# Side-chain substitutions at an antibody interface with a VbhA domain protein

## The starting interface

The starting design is an antibody Fv whose heavy chain (HC) and light chain (LC) lie across a mostly helical surface of the target, an antitoxin VbhA domain-containing protein from Cyanophyceae.

Starting design: VH: EVQLVESGGGLVQPGGSLRLSCAASGFFITTYLIHWVRQAPGKGLEWVAEFNPLEDDKYYADSVKGRFTISADTSKNTAYLQMNSLRAEDTAVYYCARGIPPGHLLLGSGGFDYWGQGTLVTVSS VL: DIQMTQSPSSLSASVGDRVTITCRASQSVLDYLAWYQQKPGKAPKLLIYSASSLQSGVPSRFSGSRSGTDFTLTISSLQPEDFATYYCQQGLLGTITFGQGTKVEIK

Target, possibly a single domain of the full protein: MGSIGEIVRHAMYSNHLSAEAEHQLRKLLRGGCTLDDTRAFTQLQAAIVDGWVTQESRERWLQQTQREMVMLR

The predicted pose of the binder on its target:
């Protein structure tokens, strides 16, 4: 059960944010965040935008959206 | 056109149960987070629950945790809110609302862009 | 839970006035804040998301801004259709709370 910083560091190192890690991040952010936590979270956001870190949740969403587009044909 | 239509509201005694439905059209519920928000007569908005139908993830406000259960039937493109052990303070108009796509939360909040018309639940003896 | 303190609770204004409504979060919510308009008997309508982004179809007289934990909705020139109740909503990753609302009435 890592801090926000530990989750971010692991995601940055592995280039991937699992759905489980994203879930833990949501729980931790509910408890409030320090200035350091805010900086770490912003770093993760930028890495996701850049494509440096992939998200399991977004990969699943893309697959589902693609299936539904095929069904609309 | 995107639409959400709530149904299932009504009058119920304390301790009773109701199931609300949120029928969606114009989008697939598996591609968006679905929320329930309630508003007591003359009062403000209160978030109740969030559902990710794609991942089957569910979050509840503390005021309803353990009493309310959110679910979906994706073949009917419909979300449900099962409300048990109802109390007088649960009296409200219940809205369902479309949130952002799953996985987009880390990119920013998009707010709730479409809402249903609401269904009234009255808990009274 | 994150509390959102919205002020004022009501205000009276005339068509053409500049109106400012504020929300203060009890802790940092980053930019995860939305503004809604609600008219009697109707569902809320999204105006602003991510603190300052204007929702599609919303008139440009509406704007949002953030300073730390303080958020502001501004209506630059109030129109007759803008008399309504306004709510802020924080949405930081799985927590969602609304302000208590600000009723904007005709002076």
């Amino acid at each position: 059960m890592g801090s926000i910083g530990e989750i971010v560091r692991h995601a940055m190192y592995s280039n991937h944010l699992s759905a489980e890690a994203e879930h833990q991040l949501r729980k931790l952010l509910r408890g409030g965040c320090t200035l350091d936590d805010t900086r770490a979270f912003t770093q993760l956001q930028a890495a996701i935008v850049d494509g440096w870190v992939t998200q399991e949740s977004r990969e699943r969403w893309l697959q589902q959206t693609q299936r539904e587009m095929v069904m609309l044909r | 056109e995107v639409q959400l239509v709530e149904s299932g509201g009504g009058l119920v005694q304390p301790g009773g149960s109701l199931r609300l439905s949120c029928a969606a059209s114009g989008f697939f519920i598996t591609t968006y987070l679905i929320h329930w928000v309630r508003q007591a007569p003359g009062k403000g908005l209160e978030w109740v629950a969030e559902f990710n139908p794609l991942e089957d993830d569910k979050y509840y406000a503390d005021s309803v945790k353990g009493r309310f259960t959110i679910s979906a039937d994706t073949s009917k493109n419909t979300a449900y809110l099962q409300m048990n052990s109802l109390r007088a303070e649960d009296t409200a108009v219940y809205y369902c609302a479309r949130g952002i796509p799953p996985g987009h939360l880390l990119l920013g909040s998009g707010g709730f862009d479409y809402w249903g018309q609401g269904t009234l639940v009255t808990v009274s003896s | 839970d994150i509390q959102m303190t919205q002020s004022p609770s009501s205000l009276s204004a005339s068509v053409g006035d500049r109106v400012t409504i504020t929300c203060r979060a009890s802790q940092s919510v980053l930019d995860y804040l939305a503004w809604y308009q609600q008219k009697p008997g109707k569902a809320p309508k999204l105006l602003i998301y991510s603190a300052s982004s204007l929702q599609s179809g919303v008139p440009s007289r509406f704007s949002g801004s953030r300073s730390g934990t303080d958020f502001t909705l501004t209506i630059s020139s109030l129109q007759p259709e803008d008399f309504a109740t306004y709510y802020c909503q924080q949405g930081l990753l799985g927590t969602i709370t609304f302000g208590q609302g600000t009723k904007v009435e005709i002076k």

All structures here are computed, and every statement about binding derives from a prediction rather than a measurement. Numbering runs sequentially along each chain and follows no antibody convention. Binder residues carry the prefix HC or LC, and unprefixed residues belong to the target.

The light chain covers a largely hydrophobic patch formed by Leu29, Thr38 and Phe41, and LC Tyr32 hydrogen-bonds to Gln45. CDR-H3 reaches the same region through HC Leu106, while HC Pro101, HC Pro102 and HC His104 gather around Trp61. CDR-H1 follows the helix from Trp61 to Leu72. CDR-H2 supplies salt bridges from HC Glu50 to Arg26 and from HC Glu55 to Arg60. Each mutant is built on, and compared with, the best design so far, called the incumbent.

## Arg60 and the loop around Gly32

Changing HC glutamate 55 to aspartate leaves predicted binding about the same. Glutamate lies against Arg60 and forms a salt bridge with it, whereas aspartate, one methylene shorter, hardly reaches it. The hydrogen bond from HC Tyr59 to His23 also disappears. Neither interaction seems decisive in this setting, and the starting design remains the incumbent.

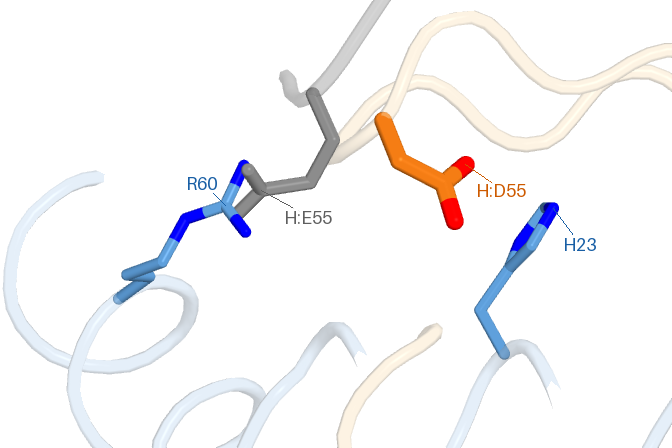
HC glutamate 55 to aspartate, with the old side chain in gray, the new one in orange, and target residues His23 and Arg60 in blue. In every panel, a dashed line is a polar contact in that particular model; only those that persist from model to model count as bonds in the text.

The substitution of LC glutamine 27 to tryptophan is predicted to be harmless but brings no clear gain. Glutamine only grazes Gly31 and Gly32, while the indole settles against Gly32 and Cys33. Elsewhere, HC Tyr59 loses its contact with Arg30. The gain and loss may offset each other, or both may matter little. Glutamine is retained.

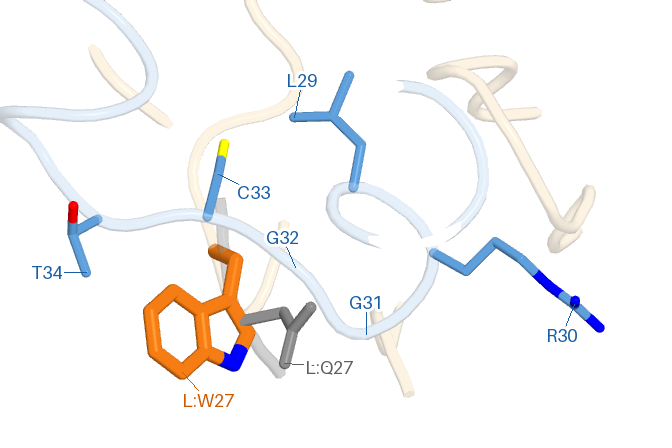
LC glutamine 27 to tryptophan, beside the target segment from Leu29 to Thr34.

## The helix bearing His23 and Arg26

The mutant with HC leucine 105 changed to phenylalanine is predicted to bind better. Leucine makes only a glancing contact with Arg26, but the phenyl ring rests against Arg26, Leu29 and Phe41. The larger, flatter side chain plausibly fills space beside the hydrophobic patch that leucine leaves open. New contacts also form between HC Thr31 and Thr65 and between HC Leu107 and Arg58. This mutant becomes the incumbent.

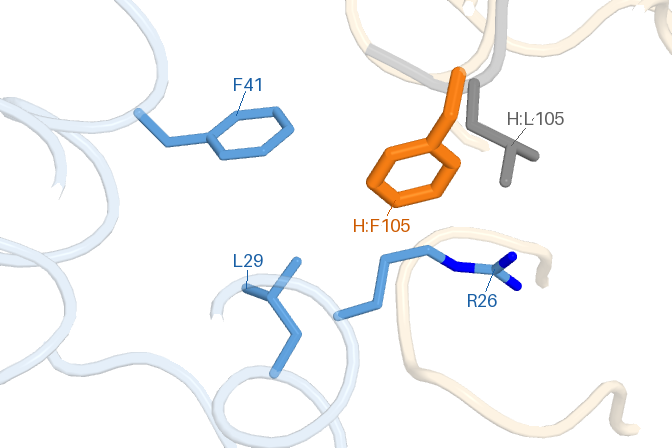
HC leucine 105 to phenylalanine, with Arg26, Leu29 and Phe41.

With LC glycine 94 changed to tryptophan, predicted binding is probably weaker. In the incumbent, glycine lightly brushes Arg26, Leu29 and Arg30, whereas tryptophan lies against His23, Arg26 and Lys27. These added contacts do not explain a decline. One possibility is that CDR-L3 benefits from the small size or backbone freedom of glycine, which is kept.

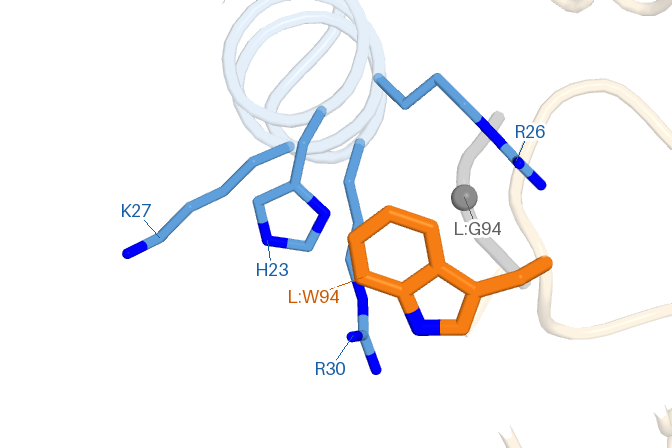
LC glycine 94 to tryptophan, with His23, Arg26, Lys27 and Arg30.

When HC tyrosine 59 is changed to tryptophan, the modelled interaction gets stronger. Tyrosine contacts His23 and Arg26 and hydrogen-bonds to the former. Tryptophan gives up that bond but keeps both contacts and extends to Lys27, while HC Asp57 takes over as the hydrogen-bonding partner of His23. A broad indole is well suited to the long, positively charged side chains of arginine and lysine, which may account for the gain. The recently acquired contacts with Thr65 and Arg58 are lost, but the substitution is carried forward.

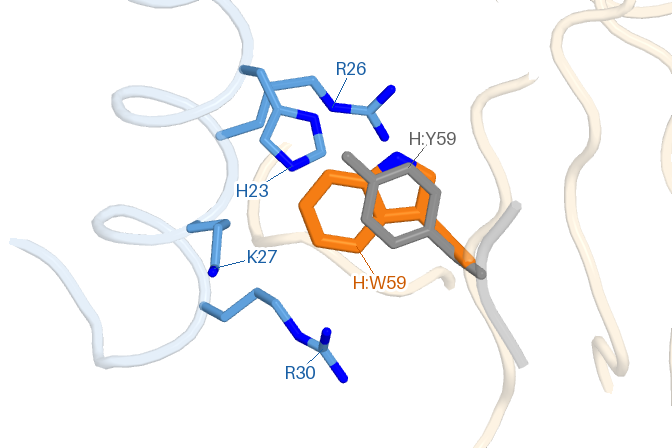
HC tyrosine 59 to tryptophan, with His23, Arg26, Lys27 and Arg30.

Changing HC tryptophan 59 to leucine gives a mutant that is expected to be a far weaker binder. The contacts with His23, Arg26 and Lys27 vanish, leaving only a marginal approach to Arg30, and HC Asp57 no longer bonds to His23. HC Leu107 regains Arg58, evidently without compensating. The order of tryptophan, tyrosine and leucine suggests that this site rewards aromatic area more than hydrophobicity alone. Tryptophan stays.

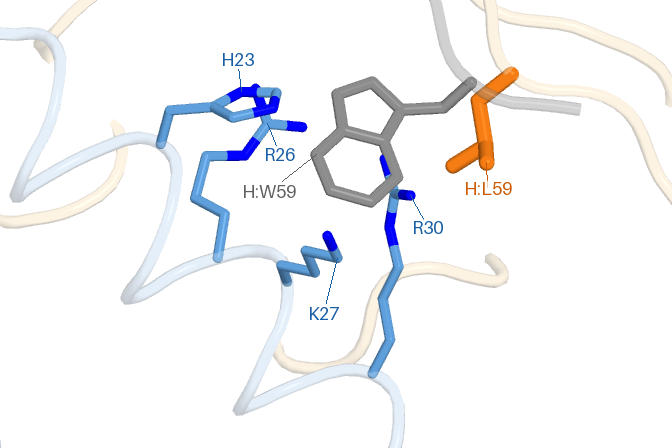
HC tryptophan 59 to leucine, with His23, Arg26, Lys27 and Arg30.

## The light chain around Leu29 and Phe41

The substitution of LC leucine 30 to phenylalanine is predicted to be harmful. The ring preserves the contacts with Thr38 and Phe41 and adds Cys33, and HC Leu107 picks up Ile48. However, LC Leu92 loses Phe41 and HC Leu106 loses Leu44. The extra bulk may therefore disturb the fit of other side chains around the patch, and the mutant is set aside.

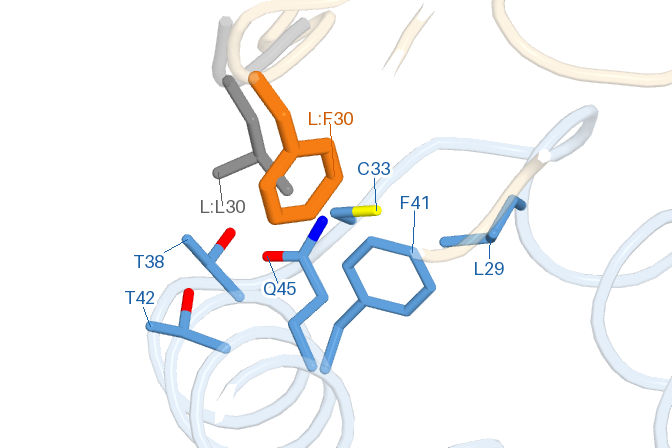
LC leucine 30 to phenylalanine, with target residues including Cys33, Thr38 and Phe41.

The mutant with LC leucine 93 changed to tyrosine is predicted to bind about as well as the incumbent. Both side chains lie against Leu29, and tyrosine also reaches Arg26. That arginine is already engaged by the heavy chain, so another partner may add little. Leucine is kept.

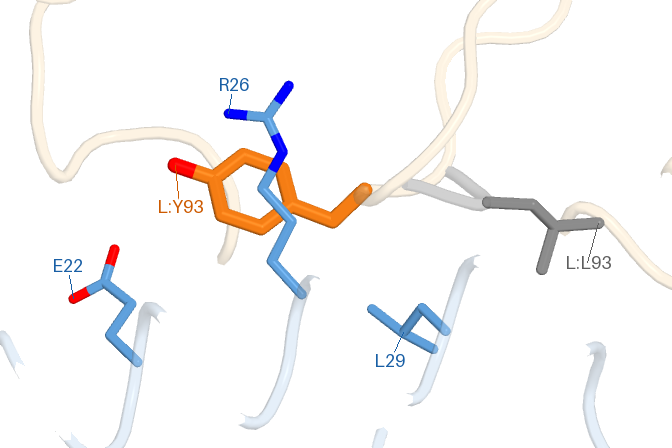
LC leucine 93 to tyrosine near Glu22, Arg26 and Leu29, with the earlier binder superimposed on the new pose.

On changing LC leucine 30 to isoleucine, the modelled interaction is essentially unchanged. Isoleucine meets Thr38 and Phe41 just as leucine does. Taken with the phenylalanine mutant, this suggests that the position suits a medium-sized aliphatic side chain, with either branching pattern. The incumbent stands.

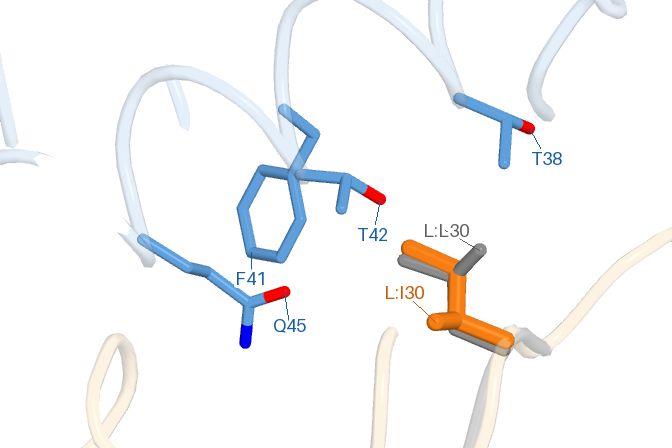
LC leucine 30 to isoleucine, with Thr38, Phe41, Thr42 and Gln45.

Changing LC leucine 92 to histidine makes predicted binding weaker. Leucine sits against Leu29 and Phe41, whereas histidine only skims Leu29 and Cys33. HC Phe105 also loses Leu29 and gains Glu22. The polar imidazole is probably a poor match for this nonpolar surface, and it is not adopted.

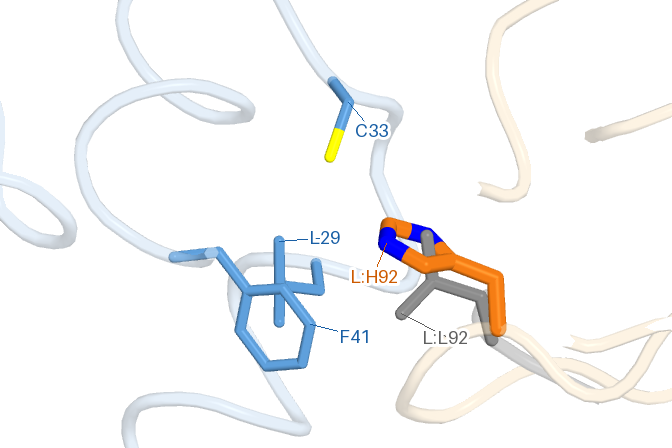
LC leucine 92 to histidine, with Leu29, Cys33 and Phe41.

With LC leucine 92 changed to isoleucine, the design is predicted to bind worse. The contacts with Leu29 and Phe41 become tenuous, and LC Leu30 loses Thr38. Since the two isomers are equal in size and similarly hydrophobic, shape is the likely cause: branching next to the backbone may keep isoleucine from settling onto the patch. An exchange tolerated at LC position 30 is thus unfavorable here, and the incumbent is unchanged.

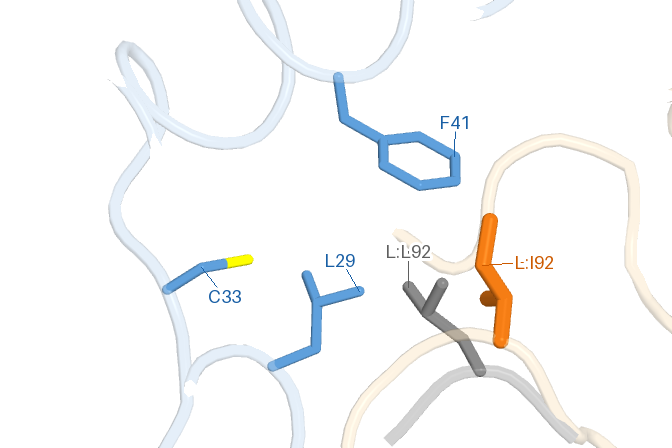
LC leucine 92 to isoleucine, with Leu29, Cys33 and Phe41.

The mutant with LC leucine 92 changed to phenylalanine is expected to be a stronger binder. The ring holds both Leu29 and Phe41 and extends to Cys33, while the contacts of HC Thr31 with Thr65 and HC Leu107 with Arg58 return. Comparison with histidine and isoleucine implies that the site favors reach and nonpolar character together. This mutant becomes the incumbent.

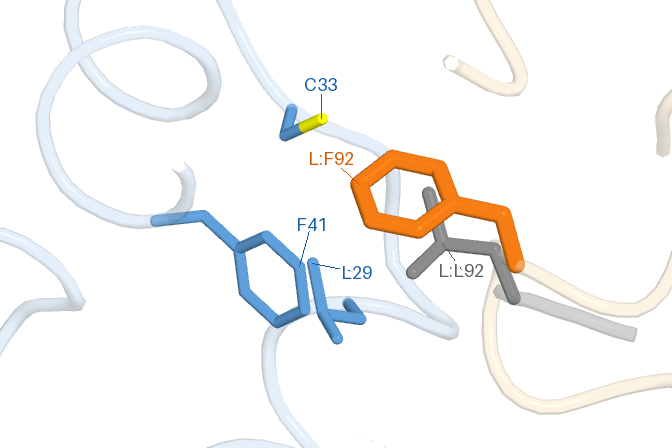
LC leucine 92 to phenylalanine, with Leu29, Cys33 and Phe41.

The substitution of LC threonine 95 to isoleucine is predicted to be neutral. Both beta-branched side chains rest against Arg30, so the threonine hydroxyl appears dispensable and the added hydrocarbon of little use. Threonine remains.

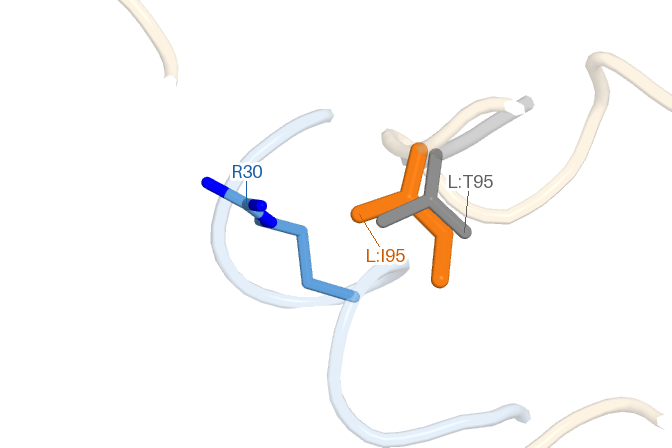
LC threonine 95 to isoleucine, with Arg30.

When LC tyrosine 32 is changed to aspartate, the modelled interaction gets much weaker. Tyrosine lies against Phe41 and hydrogen-bonds to Gln45, while aspartate keeps no lasting contact with the target. HC Phe105 also loses Leu29 and Phe41, and HC Leu106 loses Leu25. New contacts from HC Phe105 to Glu22, HC Leu107 to Ile48 and LC Leu93 to Leu29 do not make up the deficit. Placing a short, charged group where the ring stood seems to unsettle the surrounding hydrophobic cluster. Tyrosine is retained.

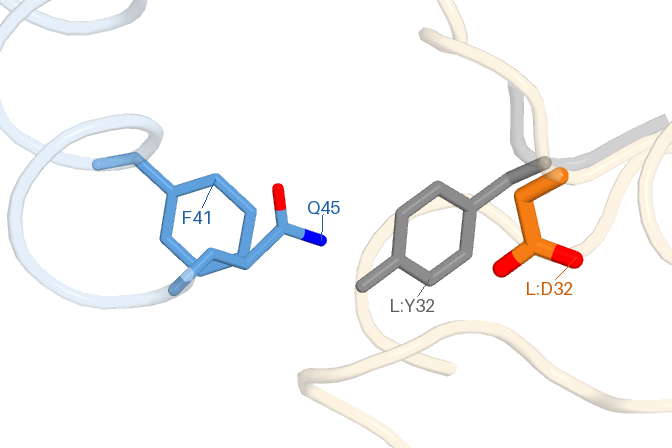
LC tyrosine 32 to aspartate, with Phe41 and Gln45.

## The heavy chain along the Trp61 helix

Changing HC threonine 30 to serine has no appreciable effect on predicted binding. Serine preserves the contact with Gln64 and the hydrogen bond to Glu68, and adds a hydrogen bond to Gln64, which HC Thr31 now touches as well. The shared hydroxyl probably matters more than the threonine methyl group. The substitution is not carried forward.

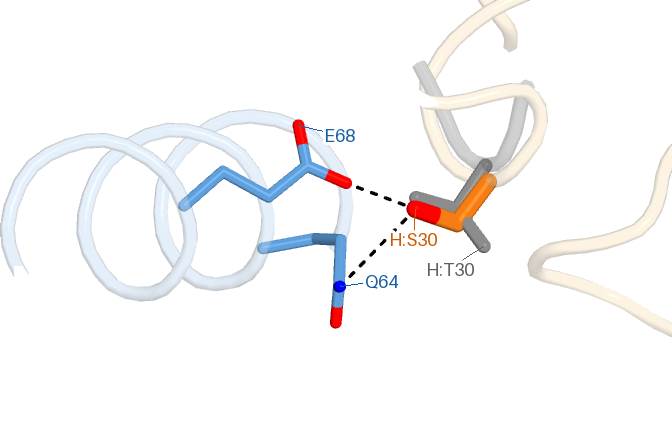
HC threonine 30 to serine, with Gln64 and Glu68.

The mutant with HC proline 101 changed to glutamate is expected to be a weaker binder. Proline rests on Trp61, but glutamate finds no stable partner on the target. HC Thr31 gains contacts with Trp61 and Gln64 and a hydrogen bond to Glu68 while losing Thr65. In addition, HC Thr30 loses Gln64 and HC Phe105 loses Leu29. Proline may both offer a nonpolar face to the indole and hold CDR-H3 in shape, and it is kept.

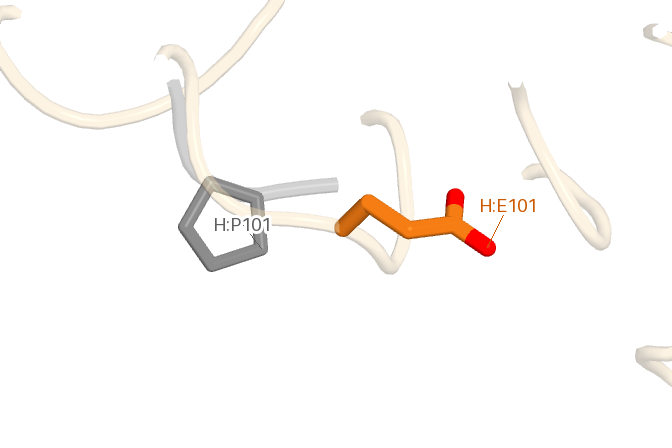
HC proline 101 to glutamate, with the earlier binder superimposed on the new pose and no target residue near enough to draw.

With HC isoleucine 29 changed to leucine, predicted binding stays about level. Neither residue makes persistent contact with the target, so the result is consistent with a conservative exchange outside the contact surface. Isoleucine remains.

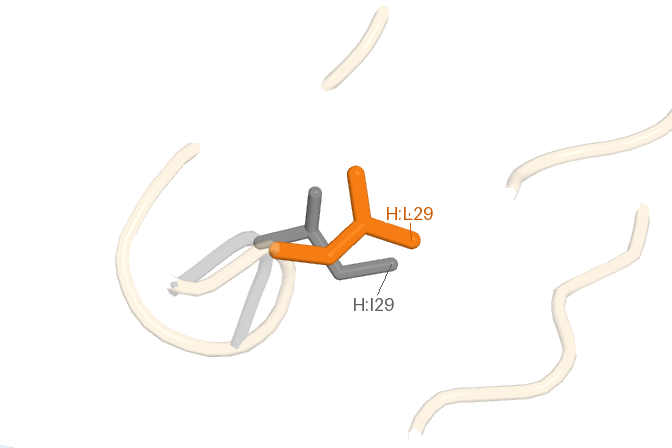
HC isoleucine 29 to leucine, with no target residue near enough to draw.

## The interface as a whole

The best design carries three substitutions: HC leucine 105 to phenylalanine, HC tyrosine 59 to tryptophan and LC leucine 92 to phenylalanine. It is predicted to bind far better than the starting design, and its interface is modelled with confidence.

Final design: VH: EVQLVESGGGLVQPGGSLRLSCAASGFFITTYLIHWVRQAPGKGLEWVAEFNPLEDDKWYADSVKGRFTISADTSKNTAYLQMNSLRAEDTAVYYCARGIPPGHFLLGSGGFDYWGQGTLVTVSS VL: DIQMTQSPSSLSASVGDRVTITCRASQSVLDYLAWYQQKPGKAPKLLIYSASSLQSGVPSRFSGSRSGTDFTLTISSLQPEDFATYYCQQGFLGTITFGQGTKVEIK

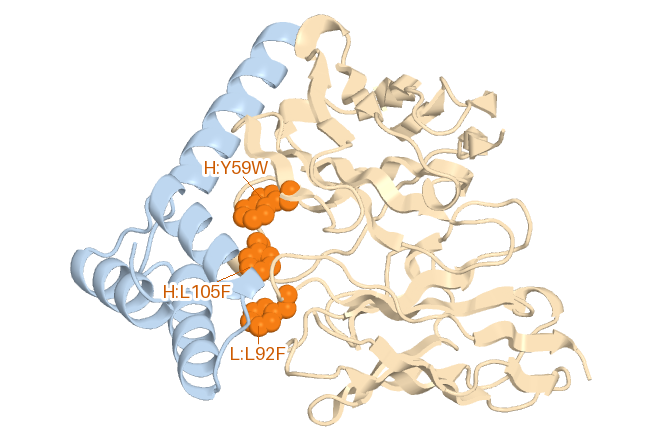
The whole final complex, with the target in pale blue, the binder in pale orange and the side chains that differ from the start as orange spheres.

The predictions favor a binder that covers two neighboring surfaces with aromatic side chains. The patch formed by Leu29 and Phe41 is best served, among the residues tried, by phenylalanine at HC position 105 and LC position 92. Beside them it favors tyrosine at LC position 32, which also bonds to Gln45, and leucine or isoleucine at LC position 30. The face formed by His23, Arg26 and Lys27 favors the broad ring of tryptophan at HC position 59. Along the Trp61 helix, proline is preferred to glutamate at HC position 101, and either threonine or serine serves at HC position 30. The extensive contacts of HC Leu106 and the salt bridge from HC Glu50 to Arg26 are present in both the starting and final models, although no mutant tests them.

The predictions argue most strongly against leucine at HC position 59 and aspartate at LC position 32. They also disfavor histidine or isoleucine at LC position 92, phenylalanine at LC position 30 and, less certainly, tryptophan in place of LC Gly94. The substitutions tried at LC positions 27, 93 and 95 and HC positions 29 and 55 make little difference. Added bulk is therefore not enough in itself: a larger ring is favored where it extends the packing on the two neighboring surfaces without displacing the side chains already seated there.